User: An aspartate sits among nonpolar side chains on a helix of my target, chorismate mutase from Burkholderiales. How does my minibinder meet that surface?

Target: MSTIPKAQHCTTMAEVRQHIDALDECIVALVAERSDYMTQAARIKQRADQIVDLERVEFIVARVKAQAARLGAPPEILEATYRAMIDASIVYEQRTFDKIHAAQNQAGVSA

Starting binder: SLEFKVRFLSRLAMNGNVYPAEESEKLGERFLKAYPKLLKVFKRFVYAKSFKEKEKNKRKFIREYKRVKAAEQ

In silico complex, binder last:
């Protein structure tokens, strides 16, 4: 696992774009699954102040940069991508937490 | 830390095309509860309407953060 992931040698931009499009389908699916875990995190957490764990954020970024370096990939791509994804995930988790909290309060009052 | 919160909030405010101002404001209120002046400056930053105003208010937000940080040392 210390080698660059295999990319096929291309001689045209059409070939490059075709492979990138296929990879993007995989990336979307993985990010979708990751976002479902954000939904679960929002359900499990009891207080809004638990949603952002900045030590955990820095751990994740450091880990993906180290993994990129081991694979011979540019760590700056992974850092920029993961920080943007984590920021969006924090906002999504907060929104989801607020929605769940509101629903639980309504159910508790009615019961 | 306050530094991480300020960096995170700055990215939200600079990306208003992705993050609605009201959501960024809510997070600002939660993160900057203990710092009412810094929160006031952050709200101006979030609701700035032009790129030029965004940059100006970002600088004011960072300047106020540095003032708060210096006072806590």

Expert: Every structure and binding outcome discussed here is computed, not measured. That aspartate, the target's Asp87, forms a salt bridge with binder Arg11. On the same first helix of the binder, Phe4, Phe8 and Leu12 lie against target Leu54, Ile90 and Val91 respectively. The binder's loop residue Tyr19 hydrogen-bonds to the backbone of target Ala88. From its second helix, Glu23 and Arg30 pair with target Arg95 and Asp98, while Leu27 and Phe31 rest on target Gln94 and Val52.

User: What does R30K do in the binder?

Expert: R30K scores about level with the start, which remains the incumbent, the best design so far. Arg30 touches target Ala48, hydrogen-bonds to Gln94 and pairs with Asp98, whereas lysine only leans on Gln94. The arginine's polar contacts therefore seem to add little here.

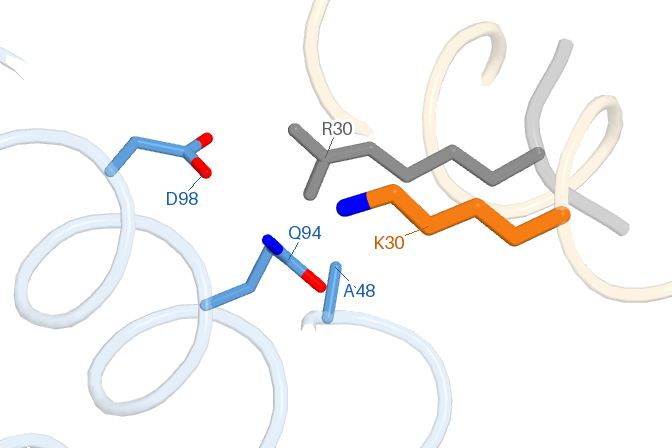
R30K beside target Ala48, Gln94 and Asp98, with the old side chain gray, the new one orange and target residues blue. Each close-up shows one of several predicted models, with close polar atoms joined by dashes; some don't hold up in repeat predictions, and the text doesn't count them.

User: What about F8N with R30Y?

Expert: The F8N and R30Y mutant is predicted to bind worse. It has no reliable placement on the target, so its contacts are unknown. Small, polar asparagine probably cannot replace the Phe8 ring against target Asp87 and Ile90, but the tyrosine may share the blame.

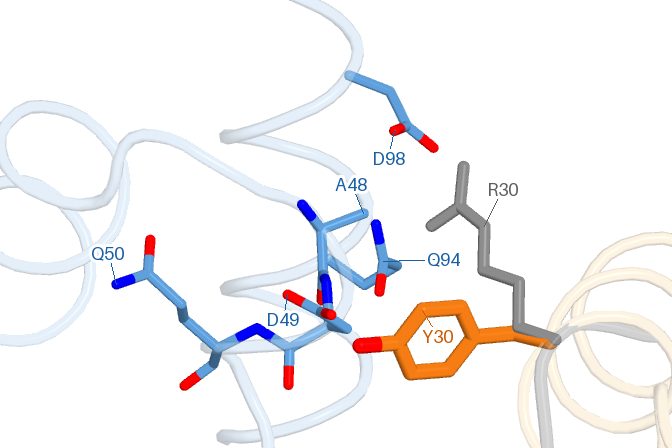
R30Y overlaid on the earlier design's pose, near target Ala48, Asp49, Gln94 and Asp98.

User: And R30I with F31P?

Expert: Together, R30I and F31P score below the incumbent, and the binding geometry becomes uncertain. They remove the salt bridge to target Asp98 and the ring on target Val52. Proline also lacks the backbone hydrogen that a helix uses for bonding, making it a plausible culprit, though this pair cannot prove that.

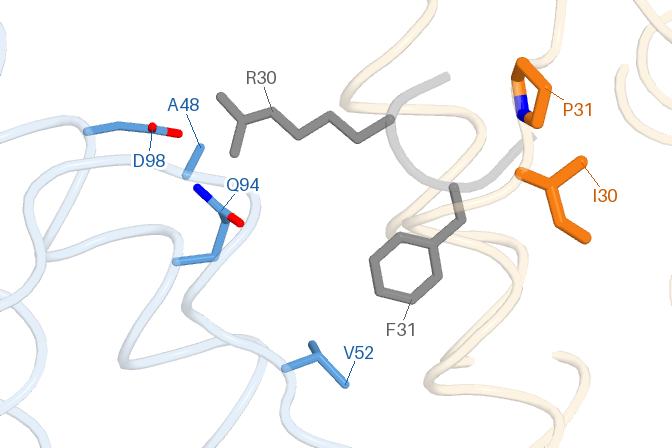
R30I and F31P overlaid on the earlier design's pose, with target Ala48, Val52, Gln94 and Asp98.

User: How does L12V fare?

Expert: L12V leaves predicted binding essentially unchanged, so the incumbent stays. Leucine sits against target Val91, which the shorter valine only grazes. Meanwhile, binder Glu23 gains a backbone hydrogen bond with target Gln94, and binder Lys26 settles against the same residue, perhaps offsetting the loss.

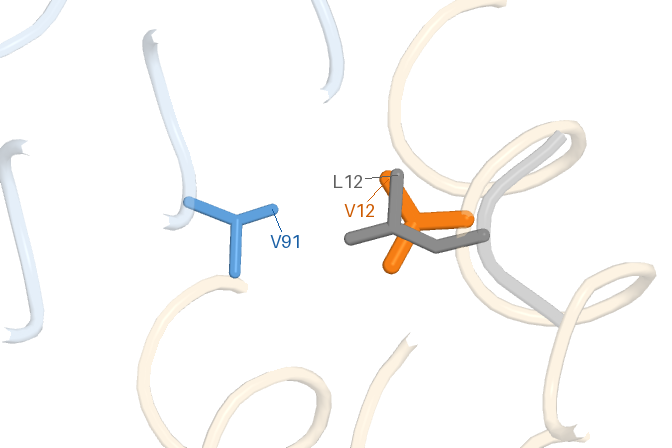
L12V next to target Val91.

User: What happens with E23L?

Expert: E23L is predicted to impair binding. Glu23, on the binder's second helix, forms a salt bridge with target Arg95 that uncharged leucine cannot make. Losing that pairing is a likely cause, although the mutant gives no dependable pose to inspect.

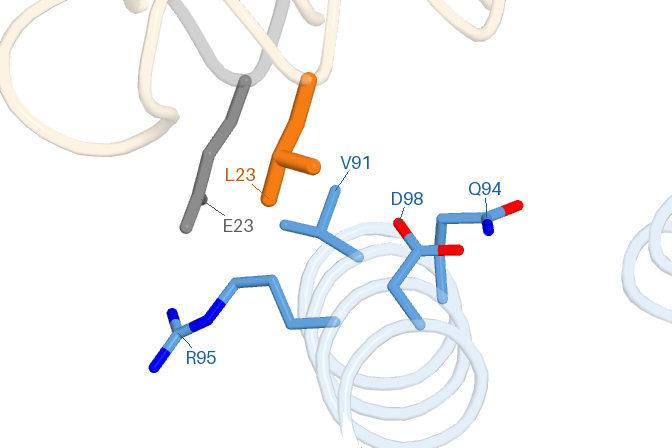
E23L among target Val91, Gln94, Arg95 and Asp98.

User: What does F4L do?

Expert: F4L scores far above the start and becomes the incumbent. Leucine keeps the ring's contacts with target Leu54 and Glu58 and adds Glu55. Elsewhere, binder Ser1 gains a backbone hydrogen bond with target Glu55, and binder Phe31 reaches target Leu54. The smaller side chain may let this end of the first helix seat more closely, bringing the second helix along.

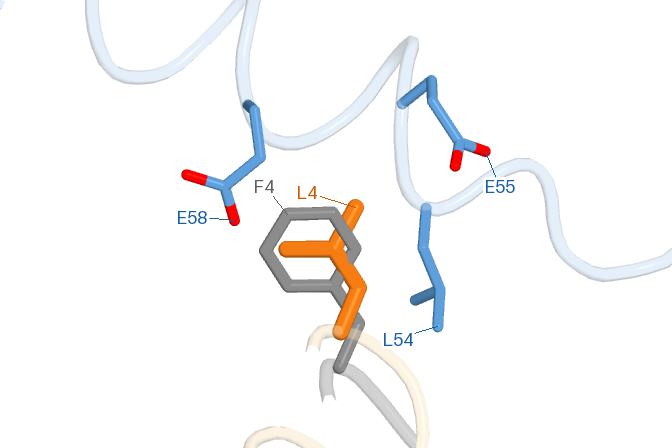
F4L beside target Leu54, Glu55 and Glu58.

User: What about E23D with R30I?

Expert: With E23D and R30I, the design is expected to be a stronger binder, and both changes carry forward. Aspartate preserves the salt bridge to target Arg95 and the contact with Val91. Isoleucine gives up arginine's polar bonds but lies against target Ala48, Asp49 and Gln94, and binder Leu27 now reaches target Val91. Shorter side chains may allow a snugger fit, though neither change is isolated. The result also strengthens the suspicion against proline in the earlier R30I mutant.

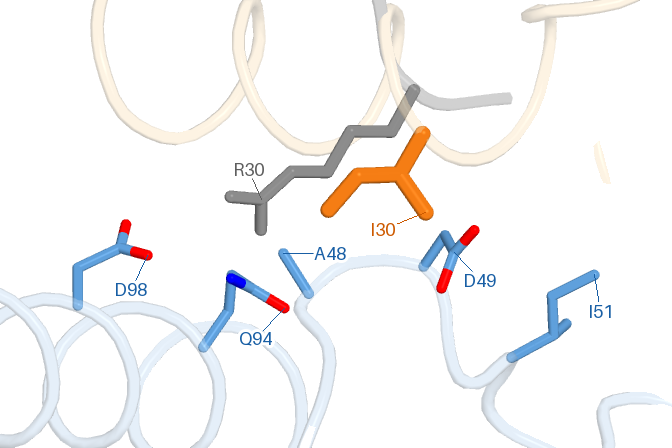
R30I with target Ala48, Asp49, Ile51, Gln94 and Asp98.

User: And P20A with F31L?

Expert: P20A and F31L are predicted to improve binding, making this mutant the incumbent. Pro20 in the binder's loop only brushes target Arg95, and alanine makes no lasting contact. Leu31 stays on target Val52 but loses the ring's contact with Leu54. These contacts do not explain the gain, and either change could be responsible.

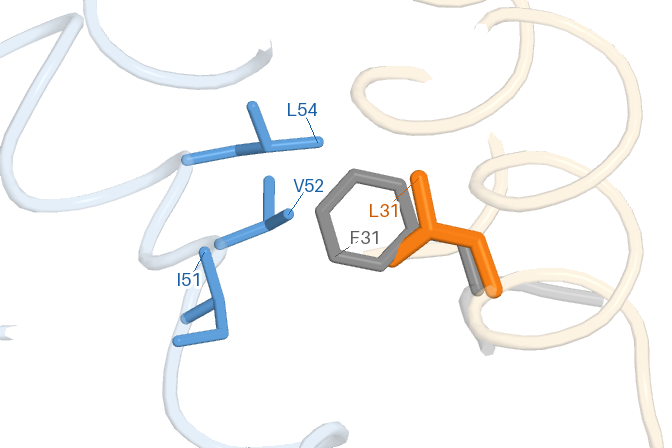
F31L near target Ile51, Val52 and Leu54.

User: How does Y47R compare?

Expert: Y47R scores about the same as the incumbent and is not kept. Neither tyrosine nor arginine at this position on the binder's third helix holds a contact with the target, which fits the lack of effect.

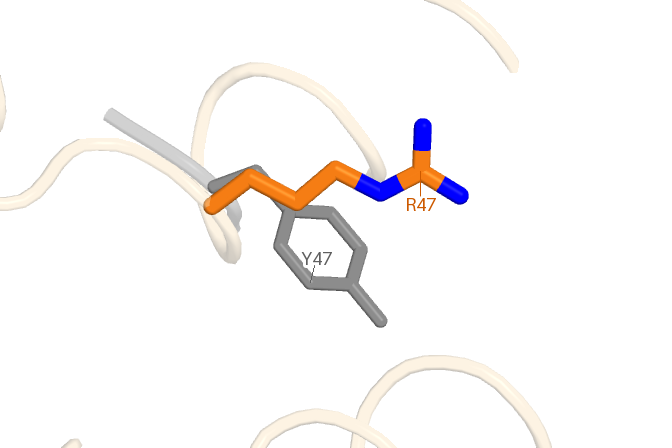
Y47R, with no target residue close enough to draw.

User: What comes of F8L with L31D?

Expert: F8L with L31D is predicted to bind far worse, and no trustworthy pose emerges. In the incumbent, Phe8 spans target Leu54, Asp87 and Ile90, while Leu31 covers target Val52. Leucine may be too small for that span, and aspartate would bring a charge to a nonpolar patch. Either could be costly.

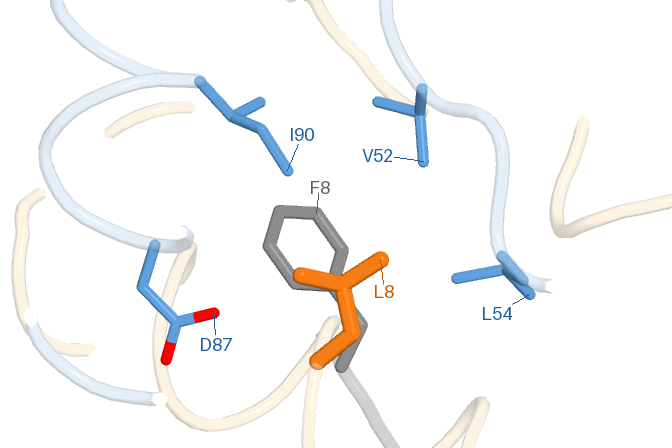
F8L among target Val52, Leu54, Asp87 and Ile90.

User: And F8I with L31K?

Expert: F8I and L31K also score far below the incumbent, again without a settled pose. Branched isoleucine may fill the ring's space poorly, and lysine offers target Val52 a charged neighbor. Because both this mutant and the previous one alter binder positions 8 and 31 together, the two effects cannot be separated.

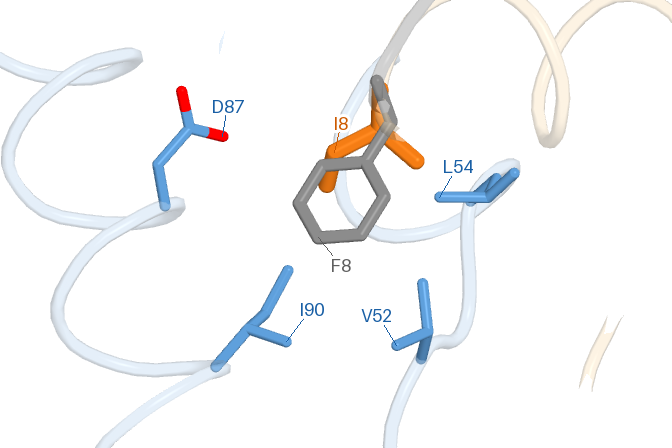
F8I among target Val52, Leu54, Asp87 and Ile90.

User: What about L4V with R11Q?

Expert: The L4V and R11Q mutant is expected to be a much weaker binder, and its position on the target is unclear. Valine may fall short of Leu4's reach to target Leu54, Glu55 and Glu58, and it suits helices less well. Glutamine removes Arg11's close approach to the like-charged target Arg83, but also forfeits the salt bridge to Asp87.

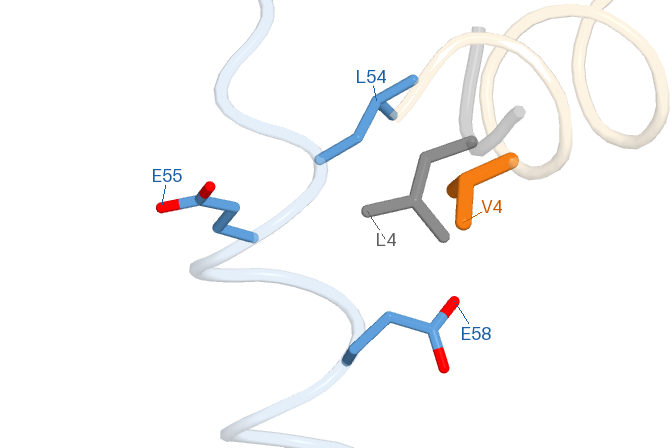
L4V beside target Leu54, Glu55 and Glu58.

User: How do K5W and F8N fare?

Expert: By the score, K5W with F8N is far inferior. Binder Lys5 and Phe8 both touch target Leu54, so a bulky tryptophan and a small polar asparagine might disrupt the same patch, though no firm pose shows this. Both mutants containing F8N lose ground, which points toward that change without isolating it.

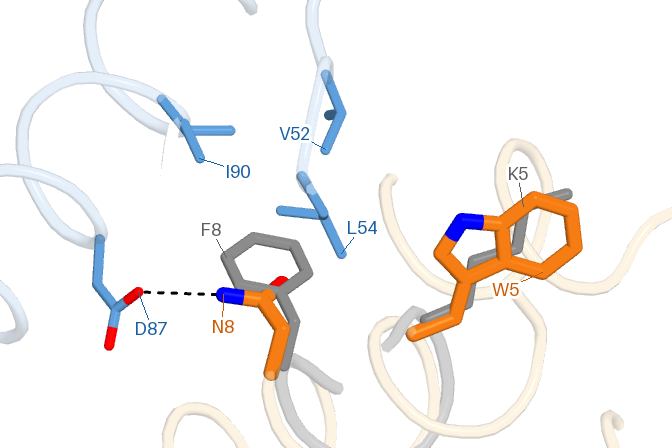
F8N and K5W with target Val52, Leu54, Asp87 and Ile90.

User: What do K26G and L27K do?

Expert: K26G and L27K are predicted to impair binding severely, leaving the binder without a clear placement. In the incumbent, Lys26 rests on target Gln94 and pairs with Asp98, while Leu27 nestles against target Ile90, Val91 and Gln94. Glycine removes the salt bridge and may loosen the helix, and lysine at position 27 would put a charge into largely nonpolar surroundings.

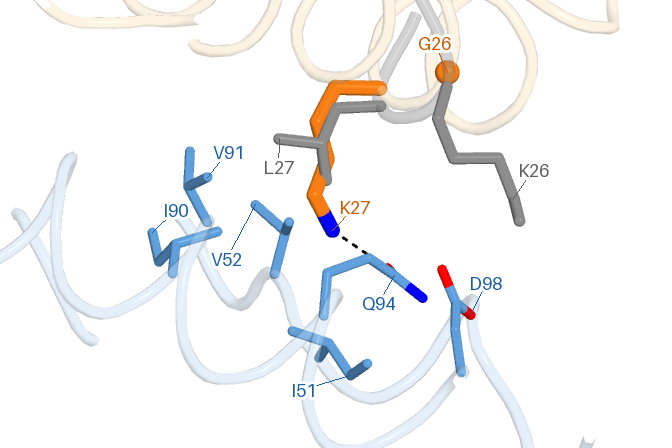
L27K and K26G near target Val52, Ile90, Val91, Gln94 and Asp98.

User: And F8Y with Y19W?

Expert: F8Y with Y19W scores far below the incumbent. Tyr8 still meets target Leu54, Asp87 and Ile90, and Trp19 still covers target Asp87, Ala88 and Val91. However, the hydrogen bond to the Ala88 backbone disappears, and binder Leu27 loses target Val91. Those losses, or the cost of burying a new hydroxyl at position 8, could account for the drop.

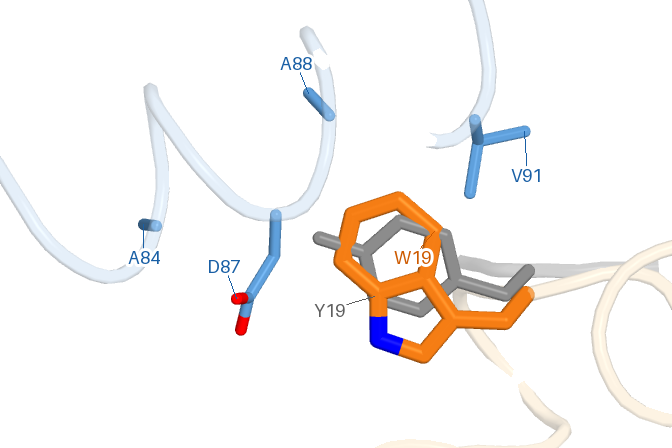
Y19W beside target Ala84, Asp87, Ala88 and Val91.

User: What happens with K26A?

Expert: K26A is predicted to bind much worse. Alanine keeps neither lysine's contact with target Gln94 nor its salt bridge to Asp98, and binder Ile30 slips off target Asp49. This is a single change, and alanine is comfortable in helices, so the lost lysine interactions are the likeliest explanation.

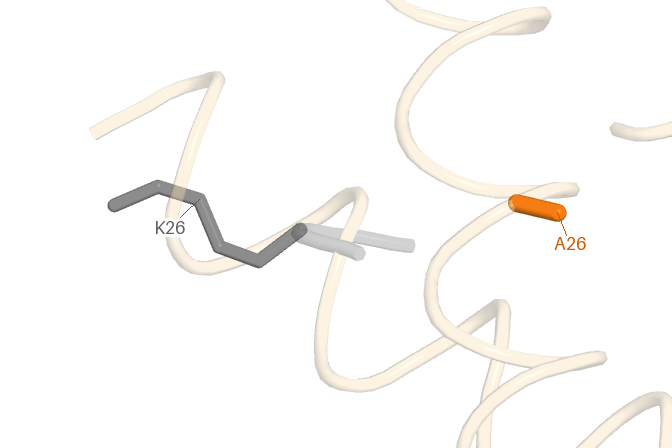
K26A with the old binder overlaid on the new pose and no target residue near enough to draw.

User: What about F8Y with Y19F?

Expert: F8Y and Y19F are expected to give a far weaker binder, with no reliable pose. Phenylalanine lacks the Tyr19 hydroxyl, the probable donor to the backbone of target Ala88, while position 8 gains a hydroxyl near target Leu54 and Ile90. Both mutants that replace Tyr19 also carry F8Y, so the fault could lie at either position.

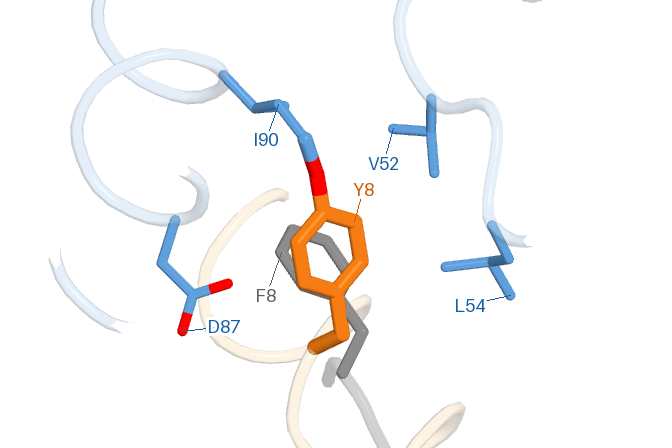
F8Y among target Val52, Leu54, Asp87 and Ile90.

User: Which design ranks highest overall?

Expert: The incumbent carrying F4L, P20A, E23D, R30I and F31L does. It scores far above the start, and its interface is predicted with confidence.

Its sequence is: SLELKVRFLSRLAMNGNVYAAEDSEKLGEILLKAYPKLLKVFKRFVYAKSFKEKEKNKRKFIREYKRVKAAEQ

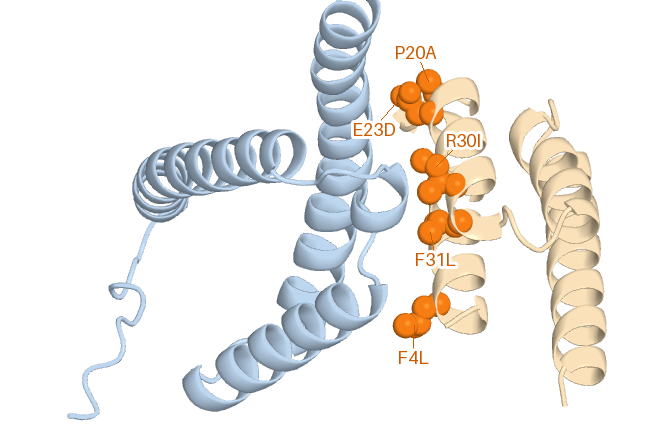
The whole final complex, with the target pale blue, the binder pale orange and side chains that differ from the start as orange spheres.

User: So what does this target want from a binder?

Expert: The predictions favor a nonpolar center bordered by matched charges. The clearest evidence comes from single changes in the binder: leucine over phenylalanine at position 4, against target Leu54, Glu55 and Glu58; lysine over alanine at 26, facing target Asp98; and an acid over leucine at 23, facing target Arg95.

Paired changes, which are less conclusive, support keeping binder Phe8 across target Leu54 and Ile90, Arg11 opposite target Asp87, Tyr19 at the backbone of target Ala88, and Leu27 on target Ile90 and Val91. They also favor aliphatic side chains at binder positions 30 and 31, against target Ala48 and Val52.

With the same caution, the predictions argue against charges at binder positions 27 and 31, proline or glycine in the second helix, and even conservative replacements of Phe8 and Tyr19.